Scientist: What surface does this nanobody cover?

Colleague: A patch of loops and neighbouring strand on a bacterial CBS domain-containing protein, with two exposed aromatic rings and some acidic side chains. Every structure and outcome here is computed, not measured.

Scientist: The target is MTDILEEVGNFMSSPVLRIDSEASVQDAAILMEQNHVGSLIVEQYGEDIGILTERDFTQKVLSKGKNPEEIKATEIMSFPVKSMDRYMPIEEANRYMQKNKIRHLGITDDDKIVGILSIKDLVAYYSKDFRVREDF

The starting nanobody, numbered sequentially rather than by an antibody scheme, is QVQLQESGGGLVQPGGSLRLSCAASGSISRIVIMGWYRQTPGNQRELVATILLNGIRLYADSLKGRFTISRENAENTVYLQMNSLKPEDTAIYYCKYRIELAPGEYANYWGQGTQVTVSS

Structure prediction before any mutation:
Amino acid sequence: MTDILEEVGNFMSSPVLRIDSEASVQDAAILMEQNHVGSLIVEQYGEDIGILTERDFTQKVLSKGKNPEEIKATEIMSFPVKSMDRYMPIEEANRYMQKNKIRHLGITDDDKIVGILSIKDLVAYYSKDFRVREDF
Amino acid sequence: QVQLQESGGGLVQPGGSLRLSCAASGSISRIVIMGWYRQTPGNQRELVATILLNGIRLYADSLKGRFTISRENAENTVYLQMNSLKPEDTAIYYCKYRIELAPGEYANYWGQGTQVTVSS
């Protein structure tokens, strides 16, 4: 029994790291590894244009035998960035992501992306709620 | 000081085509990004397509290759060619320009919108 809806901002991954649209997949992989993040926002001229994830590397680069130094982030990123305000209930975010078949959702504060909500974050939320019910 | 005006919307039958245009007027410095968005009642505007200064064109995956963005370099005009239109494409379509006002300083400008209606 949950009496309070939790906001997406409480479960999102932050800080959000950004990489330029002209950057290679190799540059993106290095940035992710050095900062221990699994996703990046791709930007151009100060505007967020896409989300790039480790899954993109596997599905669109490594499995295809492509050279990550020769492929730009814009070629494999998810475009456009789908987003939701940080104060929205996490269960609304879950429904939105399922309806739109997306695995990563940008989380905004004053129309600027400040975090990313992923399926992993949803699992953490629902696992916490499940344990509370089992402690009955 | 920058004004954007969309045109080319209207009523069309399913499977038909429309070409939207957006013209900029006023004192225009450097346009770095041009794009098209659409909005249905009760929903947020969604990005349809964008064209970057270097000519790269990006499209929302949901369009399945039906739309093409292009621009006329000398006239500060962006176009959206919409083919194989479906009732779900019914929306108000807005153009957006991102303009460099000074080095590293940018502003977004929006048009007033043009209605596209695809009859069911």

Each step edits the template, our best design so far. In the binder's CDR3, Arg98 hydrogen-bonds to the backbone of target Tyr45 and lies against target Glu47. Before I order R98L, does it hurt binding?

Colleague: Yes, predicted binding suffers, and the binder has no reliable placement. Leucine lacks both the hydrogen-bond donor and the positive charge, which probably matter beside Glu47.

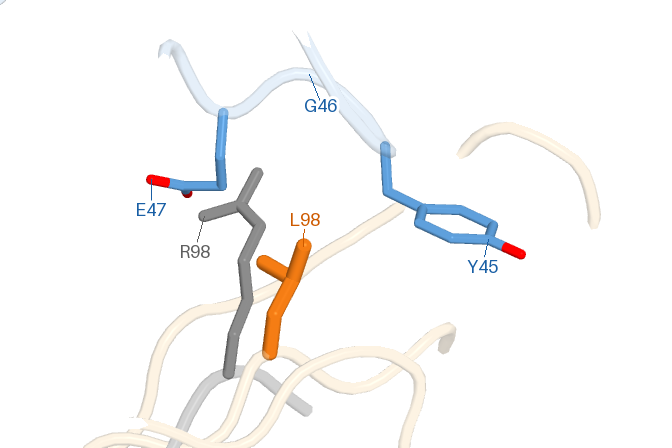
R98L near target Tyr45, Gly46 and Glu47, with the old side chain gray, the new one orange and the target blue. Each close-up shows one of several predicted models, with close polar atoms joined by dashes; a bond that most other predictions lack is treated as absent in the text.

Scientist: Binder Tyr106, also in CDR3, rests against target Tyr45. How does Y106R change affinity?

Colleague: The prediction lowers it, and the pose becomes uncertain. A flexible, charged chain may be a poor substitute for a ring.

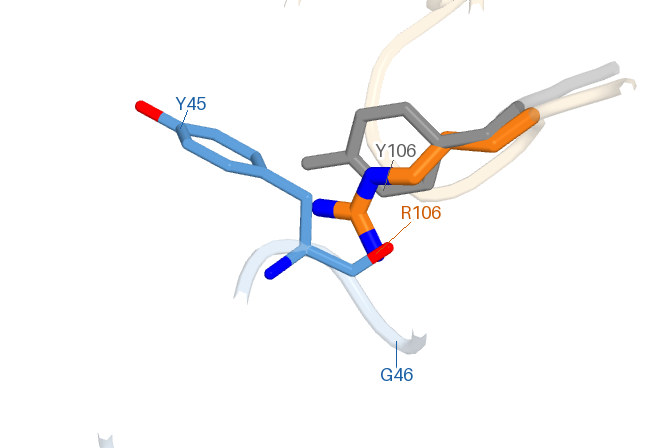
Y106R beside target Tyr45 and Gly46.

Scientist: In CDR2, binder Leu53 also contacts target Tyr45. Say whether L53A raises binding.

Colleague: It does in the model, so it enters the template. Ala53 still meets Tyr45, and its backbone hydrogen-bonds to target Gln44. Binder Arg30 gains a hydrogen bond to Tyr45 and Ile33 reaches Glu47, while Leu58 loses target Met77. Less bulk may let the loop settle closer.

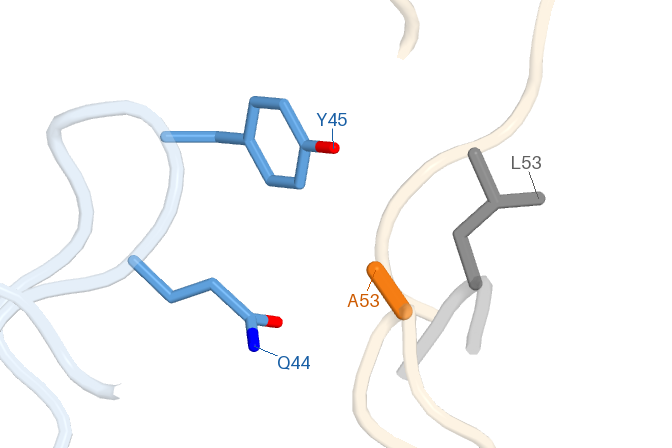
L53A beside target Gln44 and Tyr45.

Scientist: Further along CDR2, Ile56 grazes target Thr74, and Arg57 has no lasting contact. Would the I56T, R57Q variant be a stronger or a weaker candidate?

Colleague: Stronger, the predictions suggest, and both edits carry forward. Neither new residue holds a contact, though binder Leu58 regains Met77. The contacts explain little, and neither edit can be credited alone.

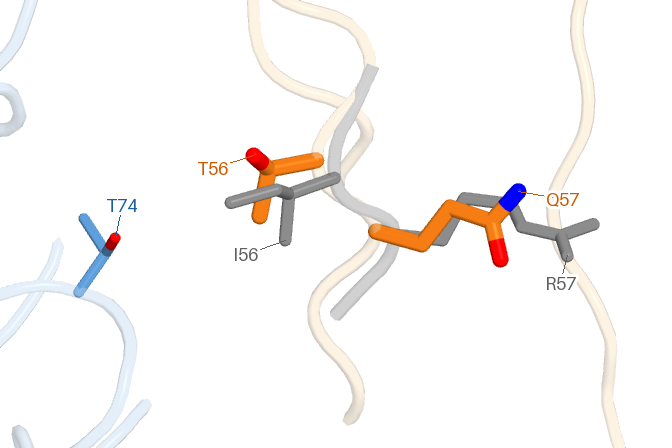
I56T and R57Q, with target Thr74.

Scientist: Binder Arg98 now has a salt bridge to target Glu47, besides its hydrogen bond to the Tyr45 backbone. Does R98S reduce binding?

Colleague: Yes, predicted binding falls sharply, with no dependable pose. Serine is polar but short and neutral. Taken with leucine, that suggests the position needs reach and positive charge.

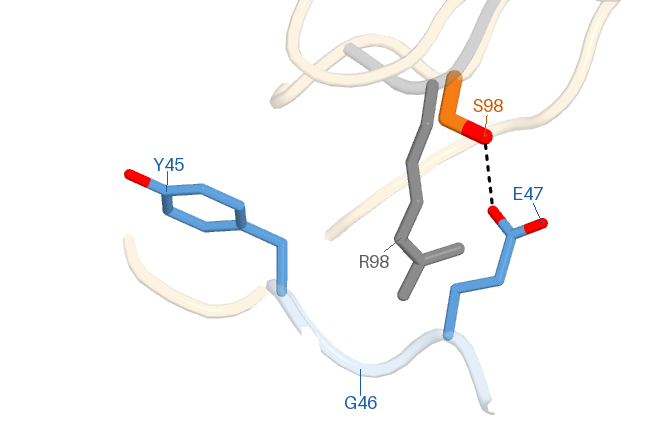
R98S near target Tyr45, Gly46 and Glu47.

Scientist: Binder Leu52, in CDR2, sits against target Gln44 and Ile49. Would L52A be a step backward?

Colleague: No, a large predicted step forward, and it joins the template. Ala52 only brushes Gln44 and Tyr45. Binder Ala53 loses its Gln44 hydrogen bond and Tyr45 contact, and Thr50 loosens from target Phe79. But Ile33 settles against Tyr45, while framework Asp61 meets target Ser78 and forms a backbone-to-backbone hydrogen bond with Phe79. Removing bulk probably lets the whole binder reseat.

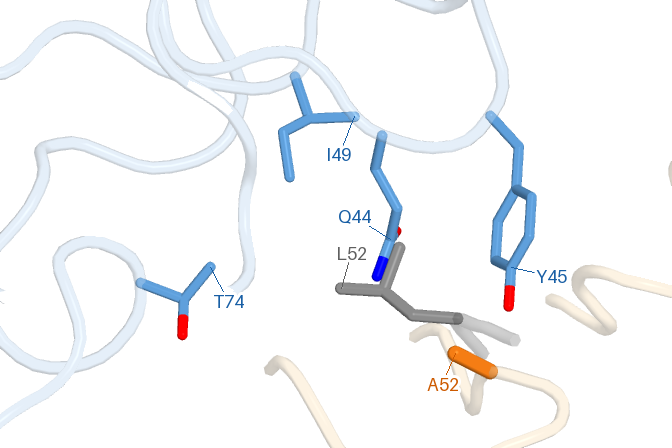
L52A with target Gln44, Tyr45, Ile49 and Thr74.

Scientist: That CDR2 Thr50 now only skims target Phe79. Before I order T50K, does it hurt binding?

Colleague: Yes, badly, in the prediction. Lys50 gains a salt bridge to target Glu47 and leans on Phe79, but binder Ile33 loses Gln44 and Asp61 loses Ser78. The long side chain may disturb the fit by more than its new contacts repay.

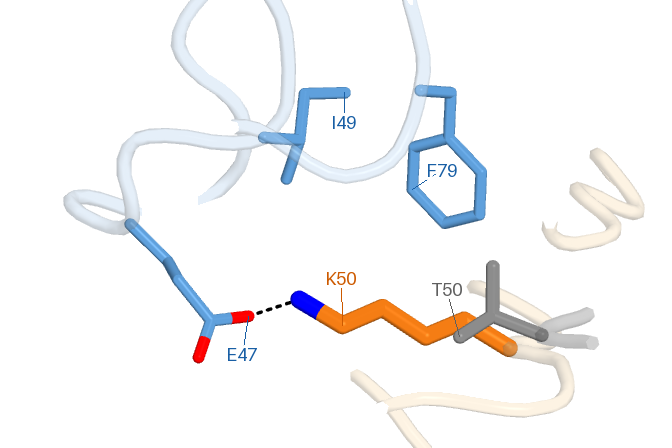
T50K with target Glu47, Ile49 and Phe79.

Scientist: Binder Ala52 lightly touches target Gln44 and Tyr45, and Ala53 grazes Tyr45. How do A52L and A53L together change affinity?

Colleague: They lower it greatly in the model. Leu52 contacts Gln44 and Leu53 contacts Tyr45, yet binder Ile33 loses Gln44, and Asp61 loses Ser78 and its backbone pairing with Phe79. This step can't divide the blame, but it fits the earlier single edits: bulk here seems to prop the surfaces apart.

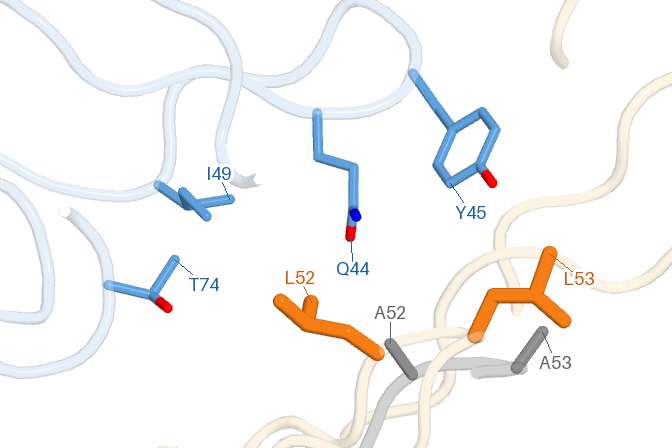
A52L and A53L with target Gln44, Tyr45, Ile49 and Thr74.

Scientist: In CDR1, binder Ile33 nestles against target Gln44 and Tyr45. Say whether I33D raises binding.

Colleague: It doesn't; predicted binding drops steeply. Asp33 puts negative charge near target Glu47, and binder Lys96 loses its salt bridge to that glutamate, although Arg98 gains a hydrogen bond to the Gln44 backbone. Repulsion and lost nonpolar contact are the likely costs.

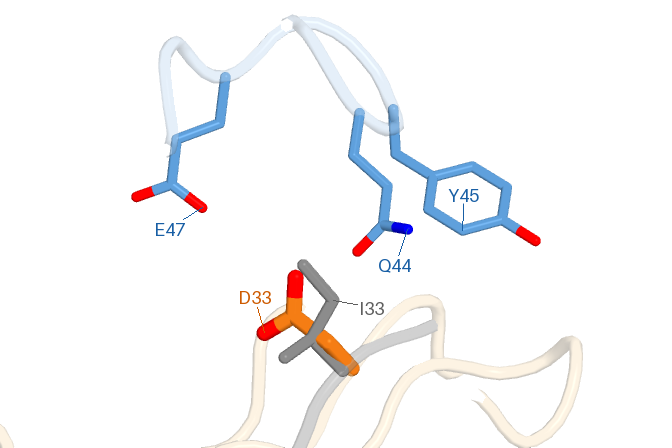
I33D with target Gln44, Tyr45 and Glu47.

Scientist: Binder Thr56, in CDR2, just reaches target Glu22. Would T56Y make a stronger or a weaker candidate?

Colleague: Weaker, by the prediction. Tyr56 lies against target Thr74 and hydrogen-bonds to it, but binder Asp61 loses Ser78. The ring may shift the binder, trading a better contact for a local one.

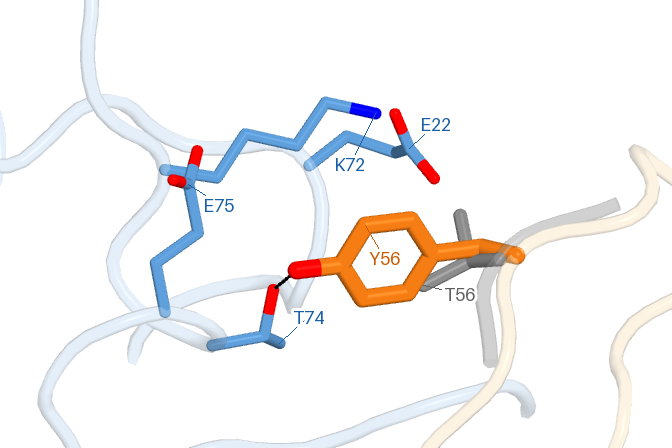
T56Y with target Glu22, Lys72, Thr74 and Glu75.

Scientist: Binder Tyr106 now covers target Tyr45 and Gly46. Does Y106K reduce binding?

Colleague: Yes, the computed loss is large. Lys106 keeps Tyr45 but not Gly46. As with arginine, positive charge apparently can't replace a broad aromatic face.

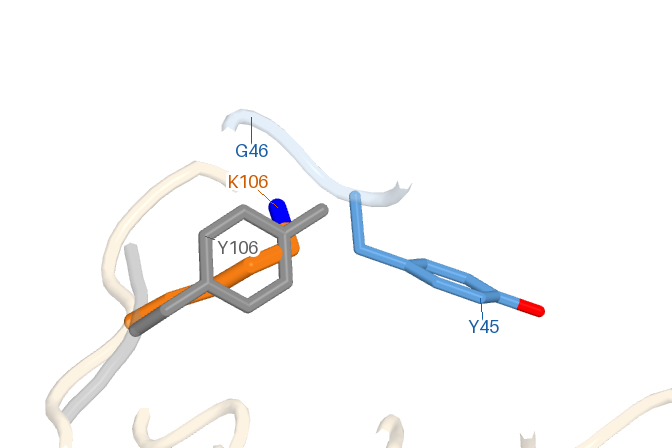
Y106K beside target Tyr45 and Gly46.

Scientist: Binder Tyr59, in CDR2, has only glancing contact with target Phe79. Would Y59R be a step backward?

Colleague: Yes, predicted binding worsens. Arg59 touches Phe79 just as lightly, so the contacts don't explain it.

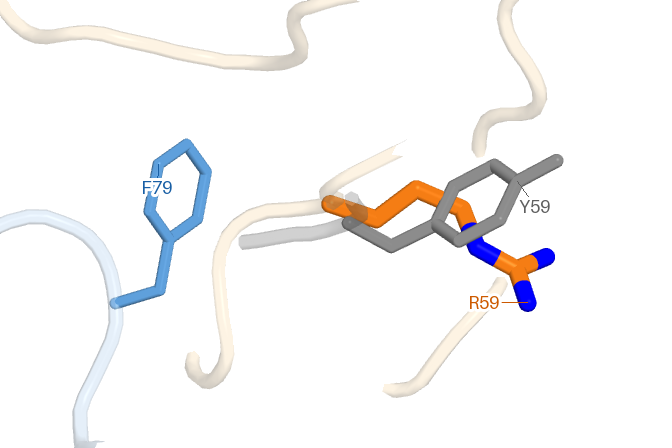
Y59R beside target Phe79.

Scientist: Back to binder Tyr106, over target Tyr45 and Gly46. Before I order Y106V, does it hurt binding?

Colleague: Yes, modelled binding suffers heavily. Val106 hardly reaches Tyr45 and misses Gly46. Being nonpolar seems insufficient without the ring's size and shape.

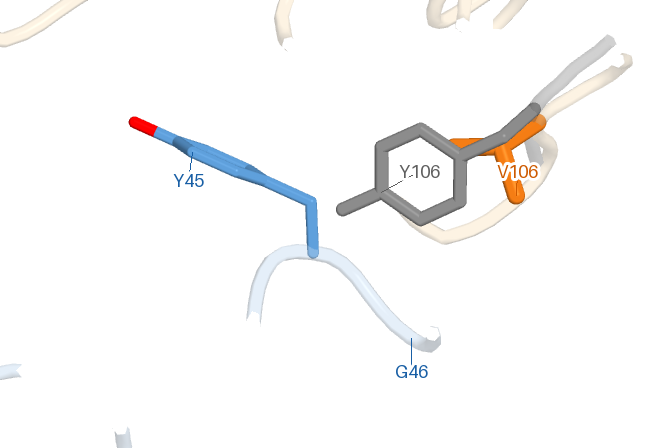
Y106V beside target Tyr45 and Gly46.

Scientist: Binder Thr50 skims target Phe79, while Tyr106 spans Tyr45 and Gly46. How does T50M with Y106I change affinity?

Colleague: It is predicted to fall a long way, and no trustworthy pose emerges. Either edit could be responsible, since one lengthens position 50 and the other removes the ring at 106, and each kind of change has fared poorly alone.

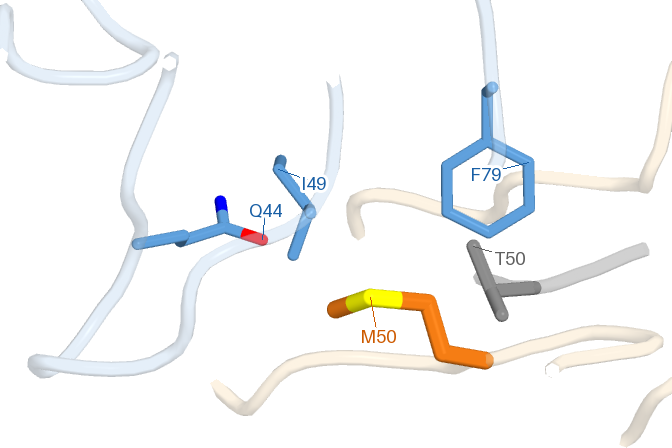
T50M with target Gln44, Ile49 and Phe79.

Scientist: Near Tyr106 and its Tyr45 and Gly46 contacts, CDR3 Asn108 brushes target Glu47. Say whether Y106W with N108I raises binding.

Colleague: It doesn't; the prediction is lower. Trp106 keeps both contacts and hydrogen-bonds to the Tyr45 backbone, and binder Arg98 gains a hydrogen bond to the Gly46 backbone. Ile108 makes no persistent contact. The added bonds don't explain the decline, and tryptophan's effect can't be separated from isoleucine's.

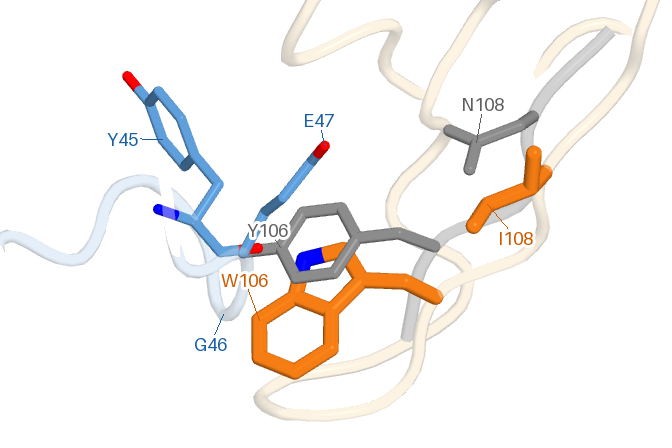
Y106W and N108I with target Tyr45, Gly46 and Glu47.

Scientist: Which design comes out best overall?

Colleague: The template carrying L52A, L53A, I56T and R57Q. It is predicted to bind far better than the start, with a confidently modelled interface. Its sequence is QVQLQESGGGLVQPGGSLRLSCAASGSISRIVIMGWYRQTPGNQRELVATIAANGTQLYADSLKGRFTISRENAENTVYLQMNSLKPEDTAIYYCKYRIELAPGEYANYWGQGTQVTVSS

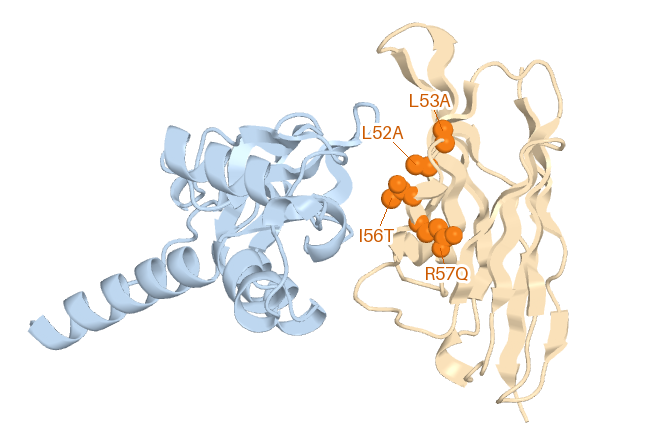
The final complex, with the target pale blue, the binder pale orange and side chains that differ from the start as orange spheres.

Scientist: What does this target want from a binder?

Colleague: The predictions favor a grip on two areas. Around target Tyr45, they favor nonpolar side chains like binder Val32 and Ile33, and an aromatic ring at 106, where tyrosine fares best. Positive residues suit the Glu47 side: Lys96 forms the salt bridge, and Arg98 lies alongside while hydrogen-bonding to the Tyr45 backbone.

In the other area, binder Leu47 and Leu58 give nonpolar cover to target Phe79 and its neighbours Pro80 and Met77, while Asp61 meets Ser78 and pairs with the Phe79 backbone. Binder Asn54 adds a hydrogen bond to target Glu22.

Small side chains at binder positions 52 and 53 seem to let both areas engage together. The predictions disfavor lysine at 50, tyrosine at 56, arginine at 59, negative charge at 33, and giving up Arg98 or the ring at 106. A new local contact appears to be a poor trade when it unseats the rest of the interface.